The target is the plasmid stabilization system protein from the Rhizobium/Agrobacterium group.

Target sequence: MARYRLSPRAQRQMRDIWRNIAVQNEPAADRLLQRLFEKFELVAAHPEIGPARPEISAAARLIVEGRYIAIYEPTSYGAEIVVIVHGMREPSTWLD

Starting minibinder sequence: SNSPFSISDLYELLREVKRRAQRIVDGGSKGGKEAFSALLKEIQDLAEEVVKDDPVTREDFENAFSILKKAIEKGDYESFVKAVDFIISLE

Predicted starting complex, target first:
Amino acid sequence: MARYRLSPRAQRQMRDIWRNIAVQNEPAADRLLQRLFEKFELVAAHPEIGPARPEISAAARLIVEGRYIAIYEPTSYGAEIVVIVHGMREPSTWLD
Amino acid sequence: SNSPFSISDLYELLREVKRRAQRIVDGGSKGGKEAFSALLKEIQDLAEEVVKDDPVTREDFENAFSILKKAIEKGDYESFVKAVDFIISLE
Repeated sequence: MARYRLSPRAQRQMRDIWRNIAVQNEPAADRLLQRLFEKFELVAAHPEIGPARPEISAAARLIVEGRYIAIYEPTSYGAEIVVIVHGMREPSTWLD
Repeated sequence: SNSPFSISDLYELLREVKRRAQRIVDGGSKGGKEAFSALLKEIQDLAEEVVKDDPVTREDFENAFSILKKAIEKGDYESFVKAVDFIISLE
């Protein structure tokens, strides 16, 4: 069974994203996270679906949801979600 | 390139395909394999023209389209729609 794992950094980022939106609109925060989790499941099942971004790291690939970009890497079990960034799609600084 | 079509046209087609695919799913049709195969062929034909001179982008779409094909082969039309939506999000 394919699985995804959030890195410790991605876990914190998901919590911060939810918290920051939920202040104004808790249902919207919940819906955003649900959409992200659904895409995480999709890339875990199909690790090659996301465009490759070797300039970030050799195995890095993208998920996009609205203005959020998640970086994942294929693994033997499915995928690891490494980091989630907002707004900019410039890859060179995302792992700093 | 000199193609009359652009990558924007491909994304417009993907949005139309998502709408048509979603209607079939909402209608409960189990006879969708031929219809979904035709939708995939429309996407593949346009993509082949639009990304032919960009091998990195071509490979990205080819990977995504193979997943659409697998979804059709399994009769998993909801996964087809989800995968099309994933591709659209990359625009």

All structures and binding outcomes described here come from computation, and none has been measured.

## Mutant 1: F86->H

Binder F86, on helix 4, rests against target K39, L42, V43, I49, G50 and I63. With histidine in its place, predicted affinity is far lower, and no reliable bound arrangement emerges. A polar ring probably suits this largely nonpolar patch poorly. The starting design remains the template, the best design so far, on which the next mutant is built.

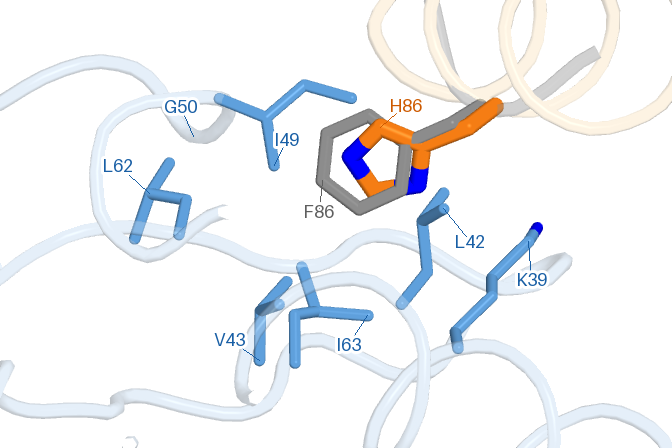
F86->H overlaid on the template's pose, with the old side chain gray, the new one orange and target K39, L42, V43, I49, G50, L62 and I63 blue. Each close-up shows one of several predicted models, with close polar atoms joined by dashes; the text follows the consensus of the predictions, so the two can differ.

## Mutant 2: F86->D

The same phenylalanine, lying over target L42, I49 and their neighbours, becomes aspartate. The predicted loss is large, and the binder cannot be placed with confidence. Burying a charge among aliphatic side chains is likely costly, since nothing replaces the water it sheds.

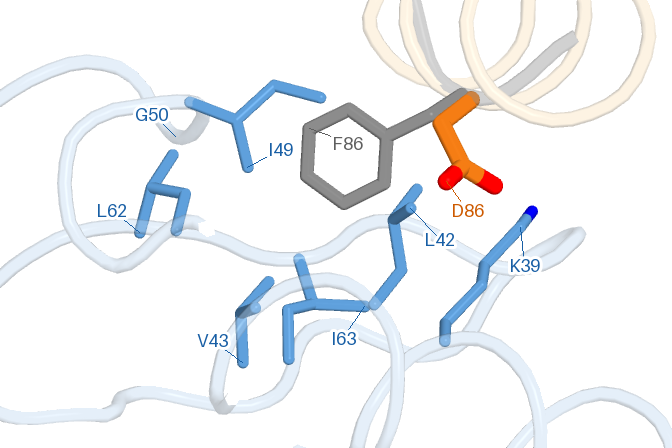
F86->D on the template's pose, among target K39, L42, V43, I49, G50, L62 and I63.

## Mutant 3: D60->W

Tryptophan replaces binder D60, a helix 3 residue that lies against target P51. The modelled interface deteriorates sharply, leaving no trustworthy pose. Lost charge, added bulk beside the target loop, or both may be responsible.

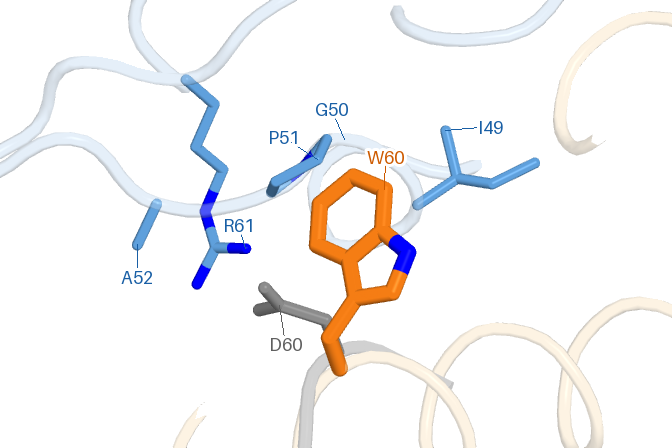
D60->W superposed on the template's pose, beside target I49, G50, P51, A52 and R61.

## Mutant 4: A71->V

Binder A71, on helix 3, makes no consistent contact with the target and is swapped for valine. Predicted affinity is far higher, and this mutant becomes the template. V71 only grazes target H46, too little to explain so large an effect. The extra nonpolar bulk might steady the binder's own packing at the interface edge.

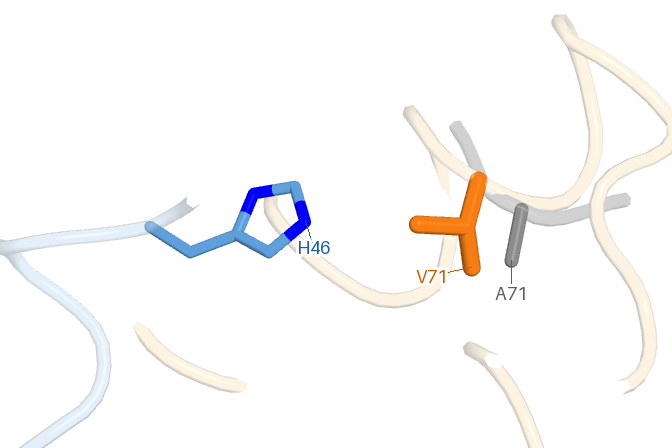
A71->V next to target H46.

## Mutant 5: F86->H

Histidine is introduced at binder position 86 of the new template, where phenylalanine still covers the same target patch around L42 and I49. The swap is predicted to be very harmful, and again yields no dependable complex. V71 apparently cannot offset a polar ring at this site.

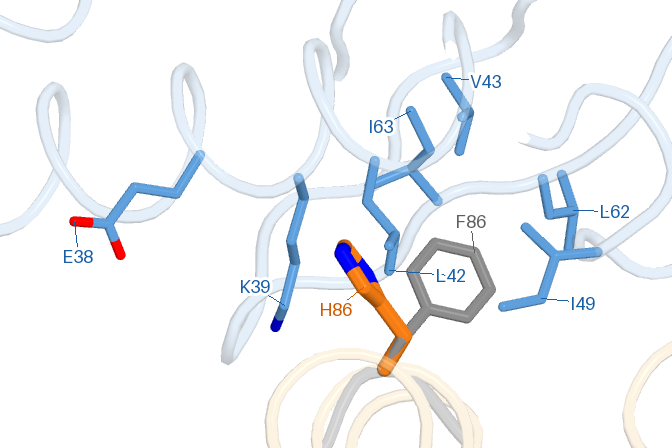
F86->H laid over the template's pose, with target E38, K39, L42, V43, I49, L62 and I63.

## Mutant 6: S89->Q

Binder S89, on helix 4, hydrogen-bonds to target K39 and is exchanged for glutamine. The result is a predicted loss. Q89 lies against target V64 and bonds to the backbone of G66 instead. The longer side chain may pay more in lost flexibility than these contacts return.

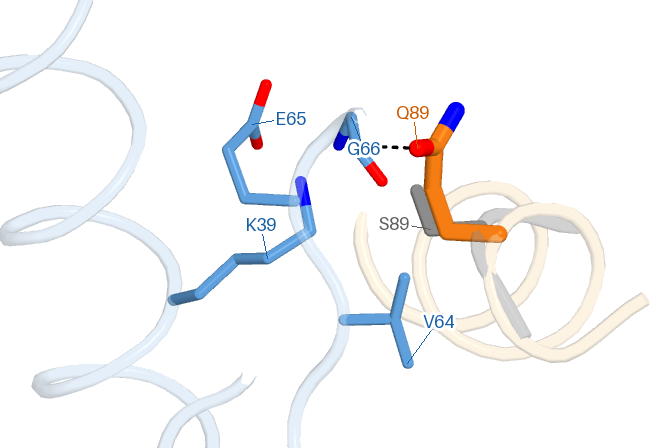
S89->Q with target K39, V64, E65 and G66.

## Mutant 7: A83->G

Glycine replaces binder A83, which brushes target L42 and I49 from helix 4. Predicted affinity is much lower. G83 keeps only a faint contact with target I49. Removing the methyl group probably leaves a gap, and glycine may also loosen the helix.

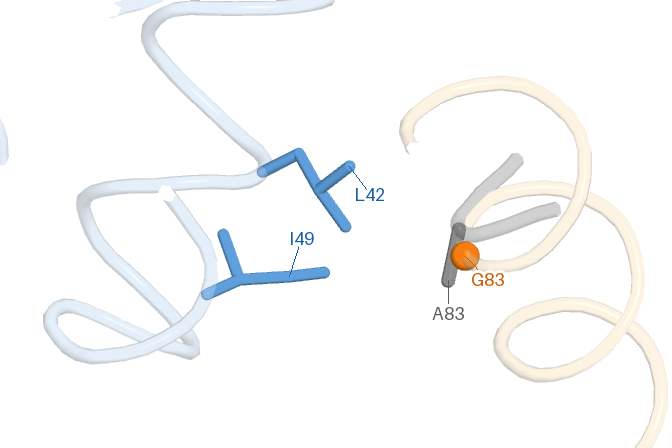
A83->G facing target L42 and I49.

## Mutant 8: D60->E

In this template, binder D60 touches target P51 and forms a salt bridge with target R53. Lengthening it to glutamate is predicted to be harmless but no improvement, so the template keeps aspartate. E60 makes both contacts, suggesting that an extra methylene is tolerated while the carboxylate remains.

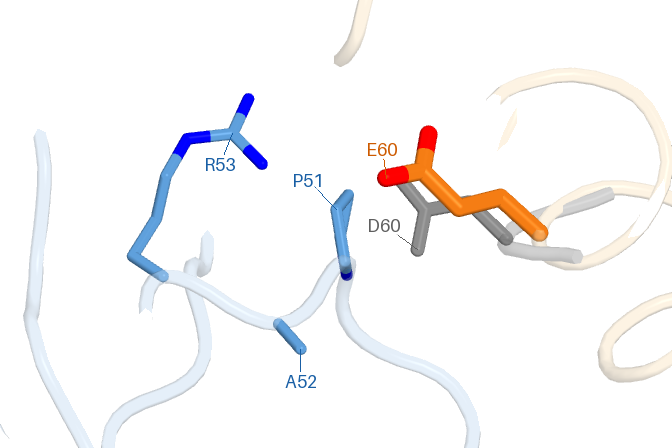
D60->E alongside target P51, A52 and R53.

## Mutant 9: D60->F

Phenylalanine takes the place of binder D60, the partner of target P51 and R53. A large predicted loss follows, with no well-defined binding position. An aromatic ring can stack on proline, but here that seems a poor substitute for an acid able to make polar contacts with the loop.

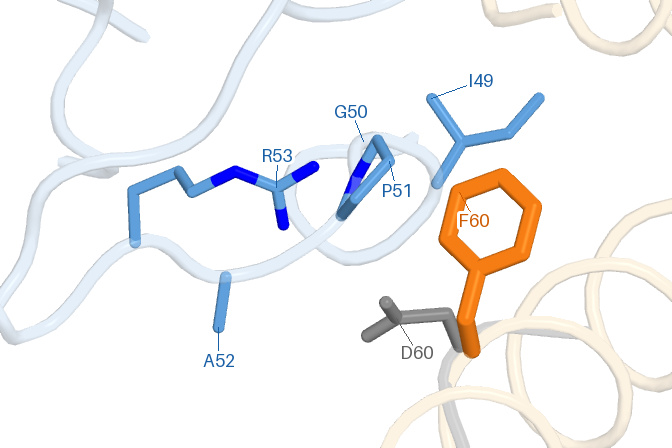
D60->F overlaid on the template's pose, near target I49, G50, P51, A52 and R53.

## Mutant 10: I67->L

Binder I67, on helix 3, sits against target H46 and I49 and is changed to its isomer leucine. The modelled interface deteriorates severely, and the binder's placement becomes uncertain. Since size and hydrophobicity hardly change, shape is the likely cause: leucine branches farther from the backbone and may crowd its neighbours.

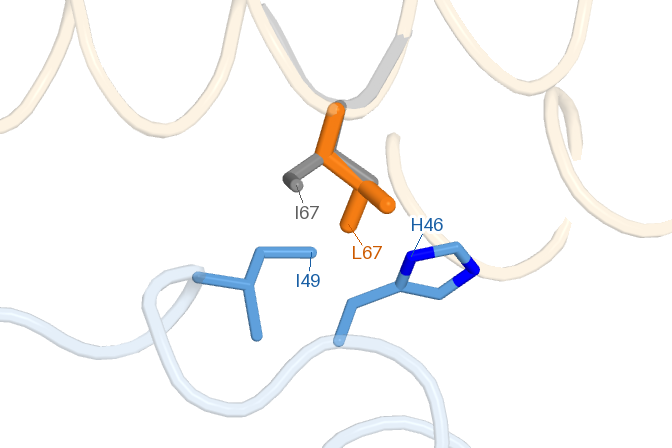
I67->L on the template's pose, with target H46 and I49.

## Mutant 11: F86->N

Asparagine replaces binder F86 at its contact with target K39, L42, V43, I49, G50 and I63. Predicted affinity is far lower, and no convincing pose is found. Asparagine is neutral, so a small polar side chain appears unsuitable here even without a charge.

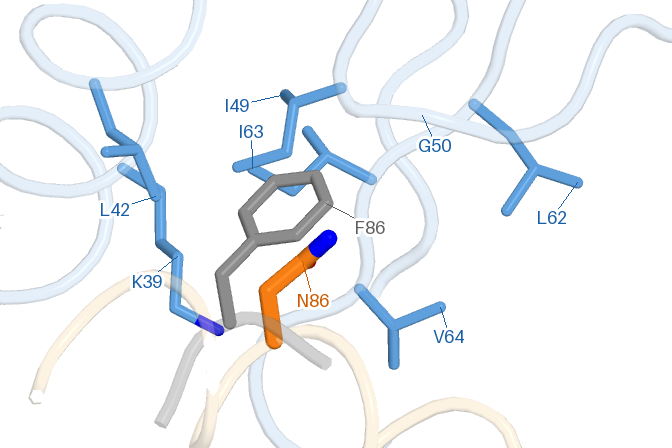
F86->N among target K39, L42, I49, G50, L62, I63 and V64.

## Mutant 12: A83->L

Binder A83, in light contact with target L42 and I49, is enlarged to leucine. The modelled interface improves, and L83 joins V71 in the template. Leucine presses against target L42, H46 and I49, plausibly filling space that alanine leaves open.

Elsewhere, binder K82 now meets target L42, and binder S89 bonds to the backbone of target V64. Target K39 loses its hydrogen bond to S89 and its salt bridge with binder D85, a cost the gains seem to outweigh.

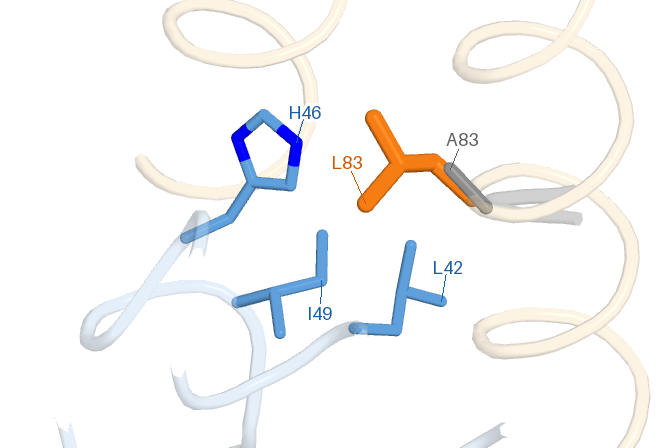
A83->L with target L42, H46 and I49.

## Mutant 13: D85->E

Binder D85, on helix 4, now only skims target K39 and is swapped for glutamate. Predicted affinity is essentially unchanged, and the template stands. E85 has no persistent target contact, which suggests that the position contributes little in this template.

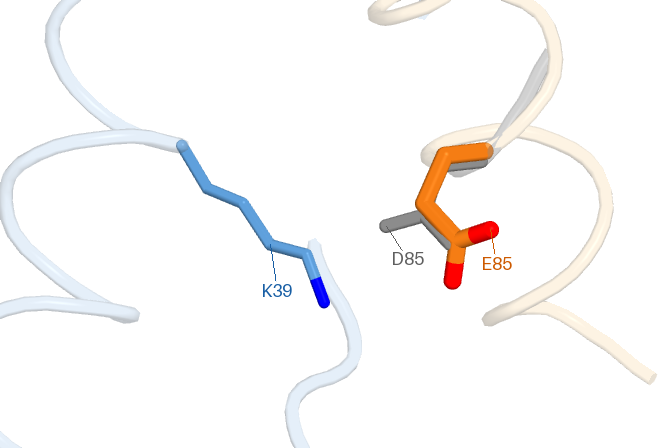
D85->E near target K39.

## Mutant 14: D60->M

Methionine replaces binder D60, which here rests on target P51 and hydrogen-bonds to the backbone of target A52. The swap is predicted to be strongly harmful. M60 still touches P51 but lacks the hydrogen bond, and the binder shifts.

Binder E59 takes up contacts with target P51 and A52, while binder N63 bonds to the backbone of target I49. Binder K82, L83 and F86 lose their packing against target L42, I49 and V43, respectively. An acid at position 60 may therefore help keep the whole interface in register.

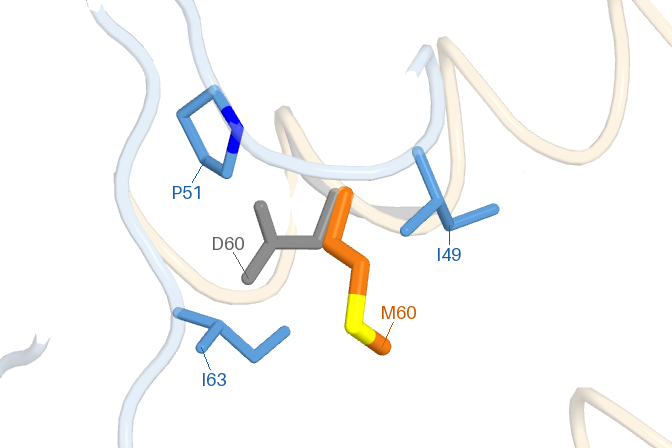
D60->M with the old binder laid onto the new pose, showing target I49, P51 and I63.

## Mutant 15: F86->L

Binder F86, spanning target K39, L42, V43, I49, G50 and I63, becomes leucine. Predicted affinity is lower. L86 retains target L42, I49 and I63 but no longer reaches the rest. The loss is milder than with the polar swaps on earlier templates, so nonpolar character probably preserves the pose, while the phenyl ring covers the patch more fully.

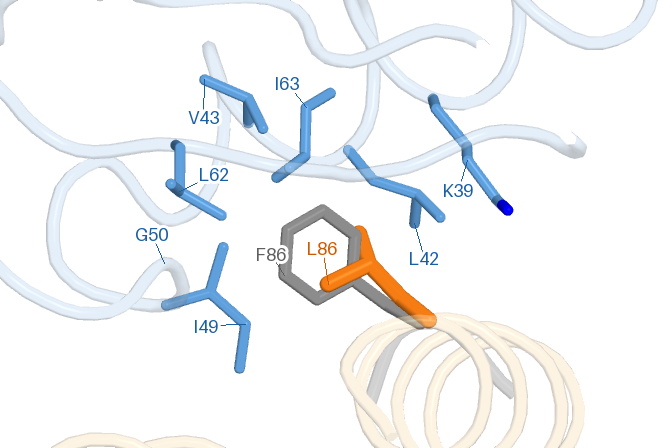
F86->L amid target K39, L42, V43, I49, G50, L62 and I63.

## Mutant 16: I67->V

Binder I67, now contacting target H46, E48 and I49, is shortened to valine. This is predicted to be helpful, and V67 enters the template. Valine keeps the same partners, and binder D60 regains its salt bridge with target R53. Unlike leucine, valine preserves branching at the beta carbon, and its smaller size may let helix 3 settle more favorably against the loop.

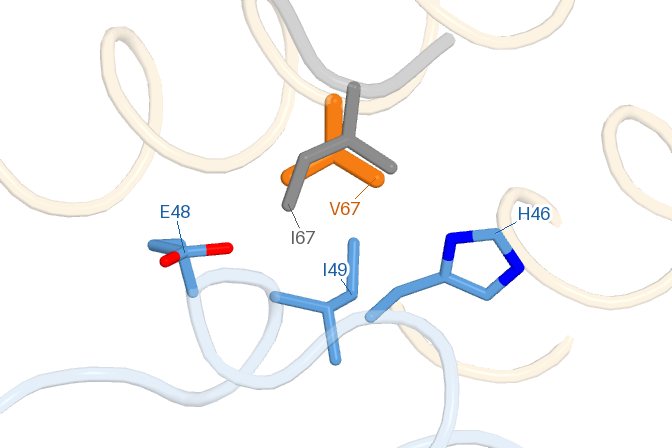
I67->V beside target H46, E48 and I49.

## Mutant 17: L83->N

Asparagine is substituted for binder L83, which nestles against target L42, H46 and I49. The predicted loss is large, and the complex is no longer reliably modelled. Asparagine branches like leucine, but its amide is probably too polar to sit between these aliphatic target side chains.

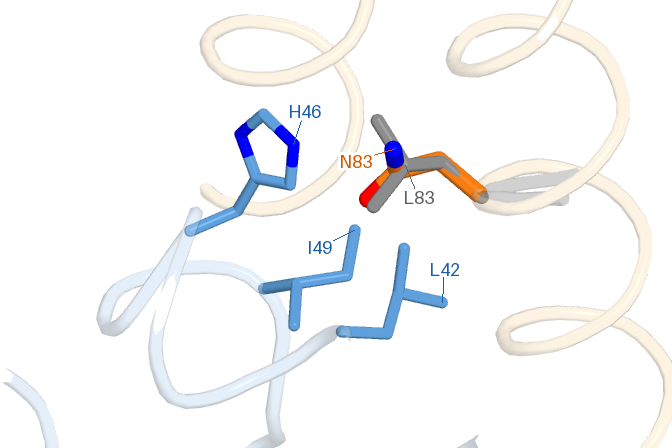
L83->N superposed on the template's pose, with target L42, H46 and I49.

## Mutant 18: V71->D

Binder V71, in marginal contact with target H46, changes to aspartate. The modelled interface deteriorates greatly. D71 still grazes H46, while binder K82 loses contact with target L42. These small changes do not account for the outcome, though a charge here might disturb the packing of the binder's helices.

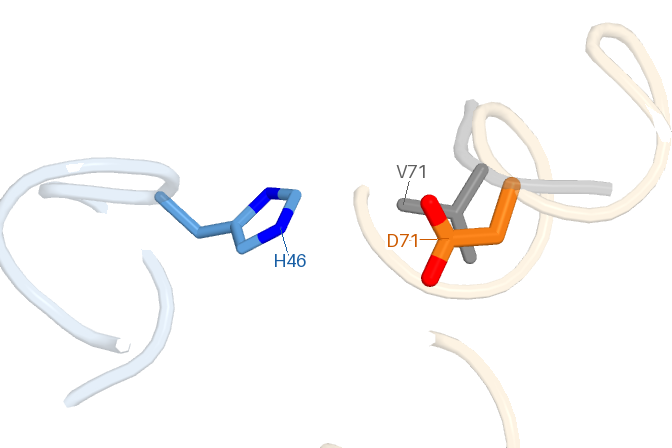
V71->D close to target H46.

## Final design and target preferences

The best design is mutant 16, which carries A71->V, A83->L and I67->V. Its predicted affinity is far higher than that of the starting design, and its interface is modelled with confidence.

Final sequence: SNSPFSISDLYELLREVKRRAQRIVDGGSKGGKEAFSALLKEIQDLAEEVVKDDPVTREDFENAFSVLKKVIEKGDYESFVKLVDFIISLE

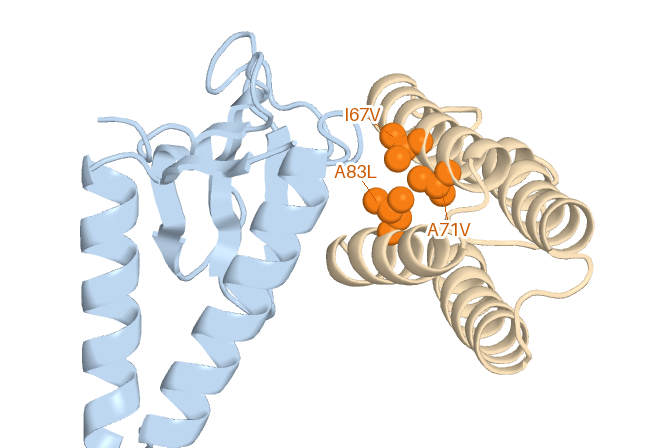
The whole final complex, with the target pale blue, the binder pale orange and side chains that differ from the start as orange spheres.

The predictions favor a binder that covers the target surface around L42, I49 and I63 with nonpolar side chains from helix 4. Of the residues tried, phenylalanine does best at binder position 86 and leucine at 83. Binder K82, I87 and L90 extend this contact, although none is varied. At position 89, serine, which bonds to the backbone of target V64, is preferred to glutamine, while either acid serves at 85.

On helix 3, the predictions favor a small beta-branched residue at 67, against target H46, E48 and I49, and valine at 71 despite its minimal target contact. They also favor an acid at binder position 60, facing target P51, A52 and R53. The choices predicted to be most harmful, and so best avoided, are polar residues at 86, glycine or asparagine at 83, leucine at 67, aspartate at 71 and large nonpolar side chains at 60.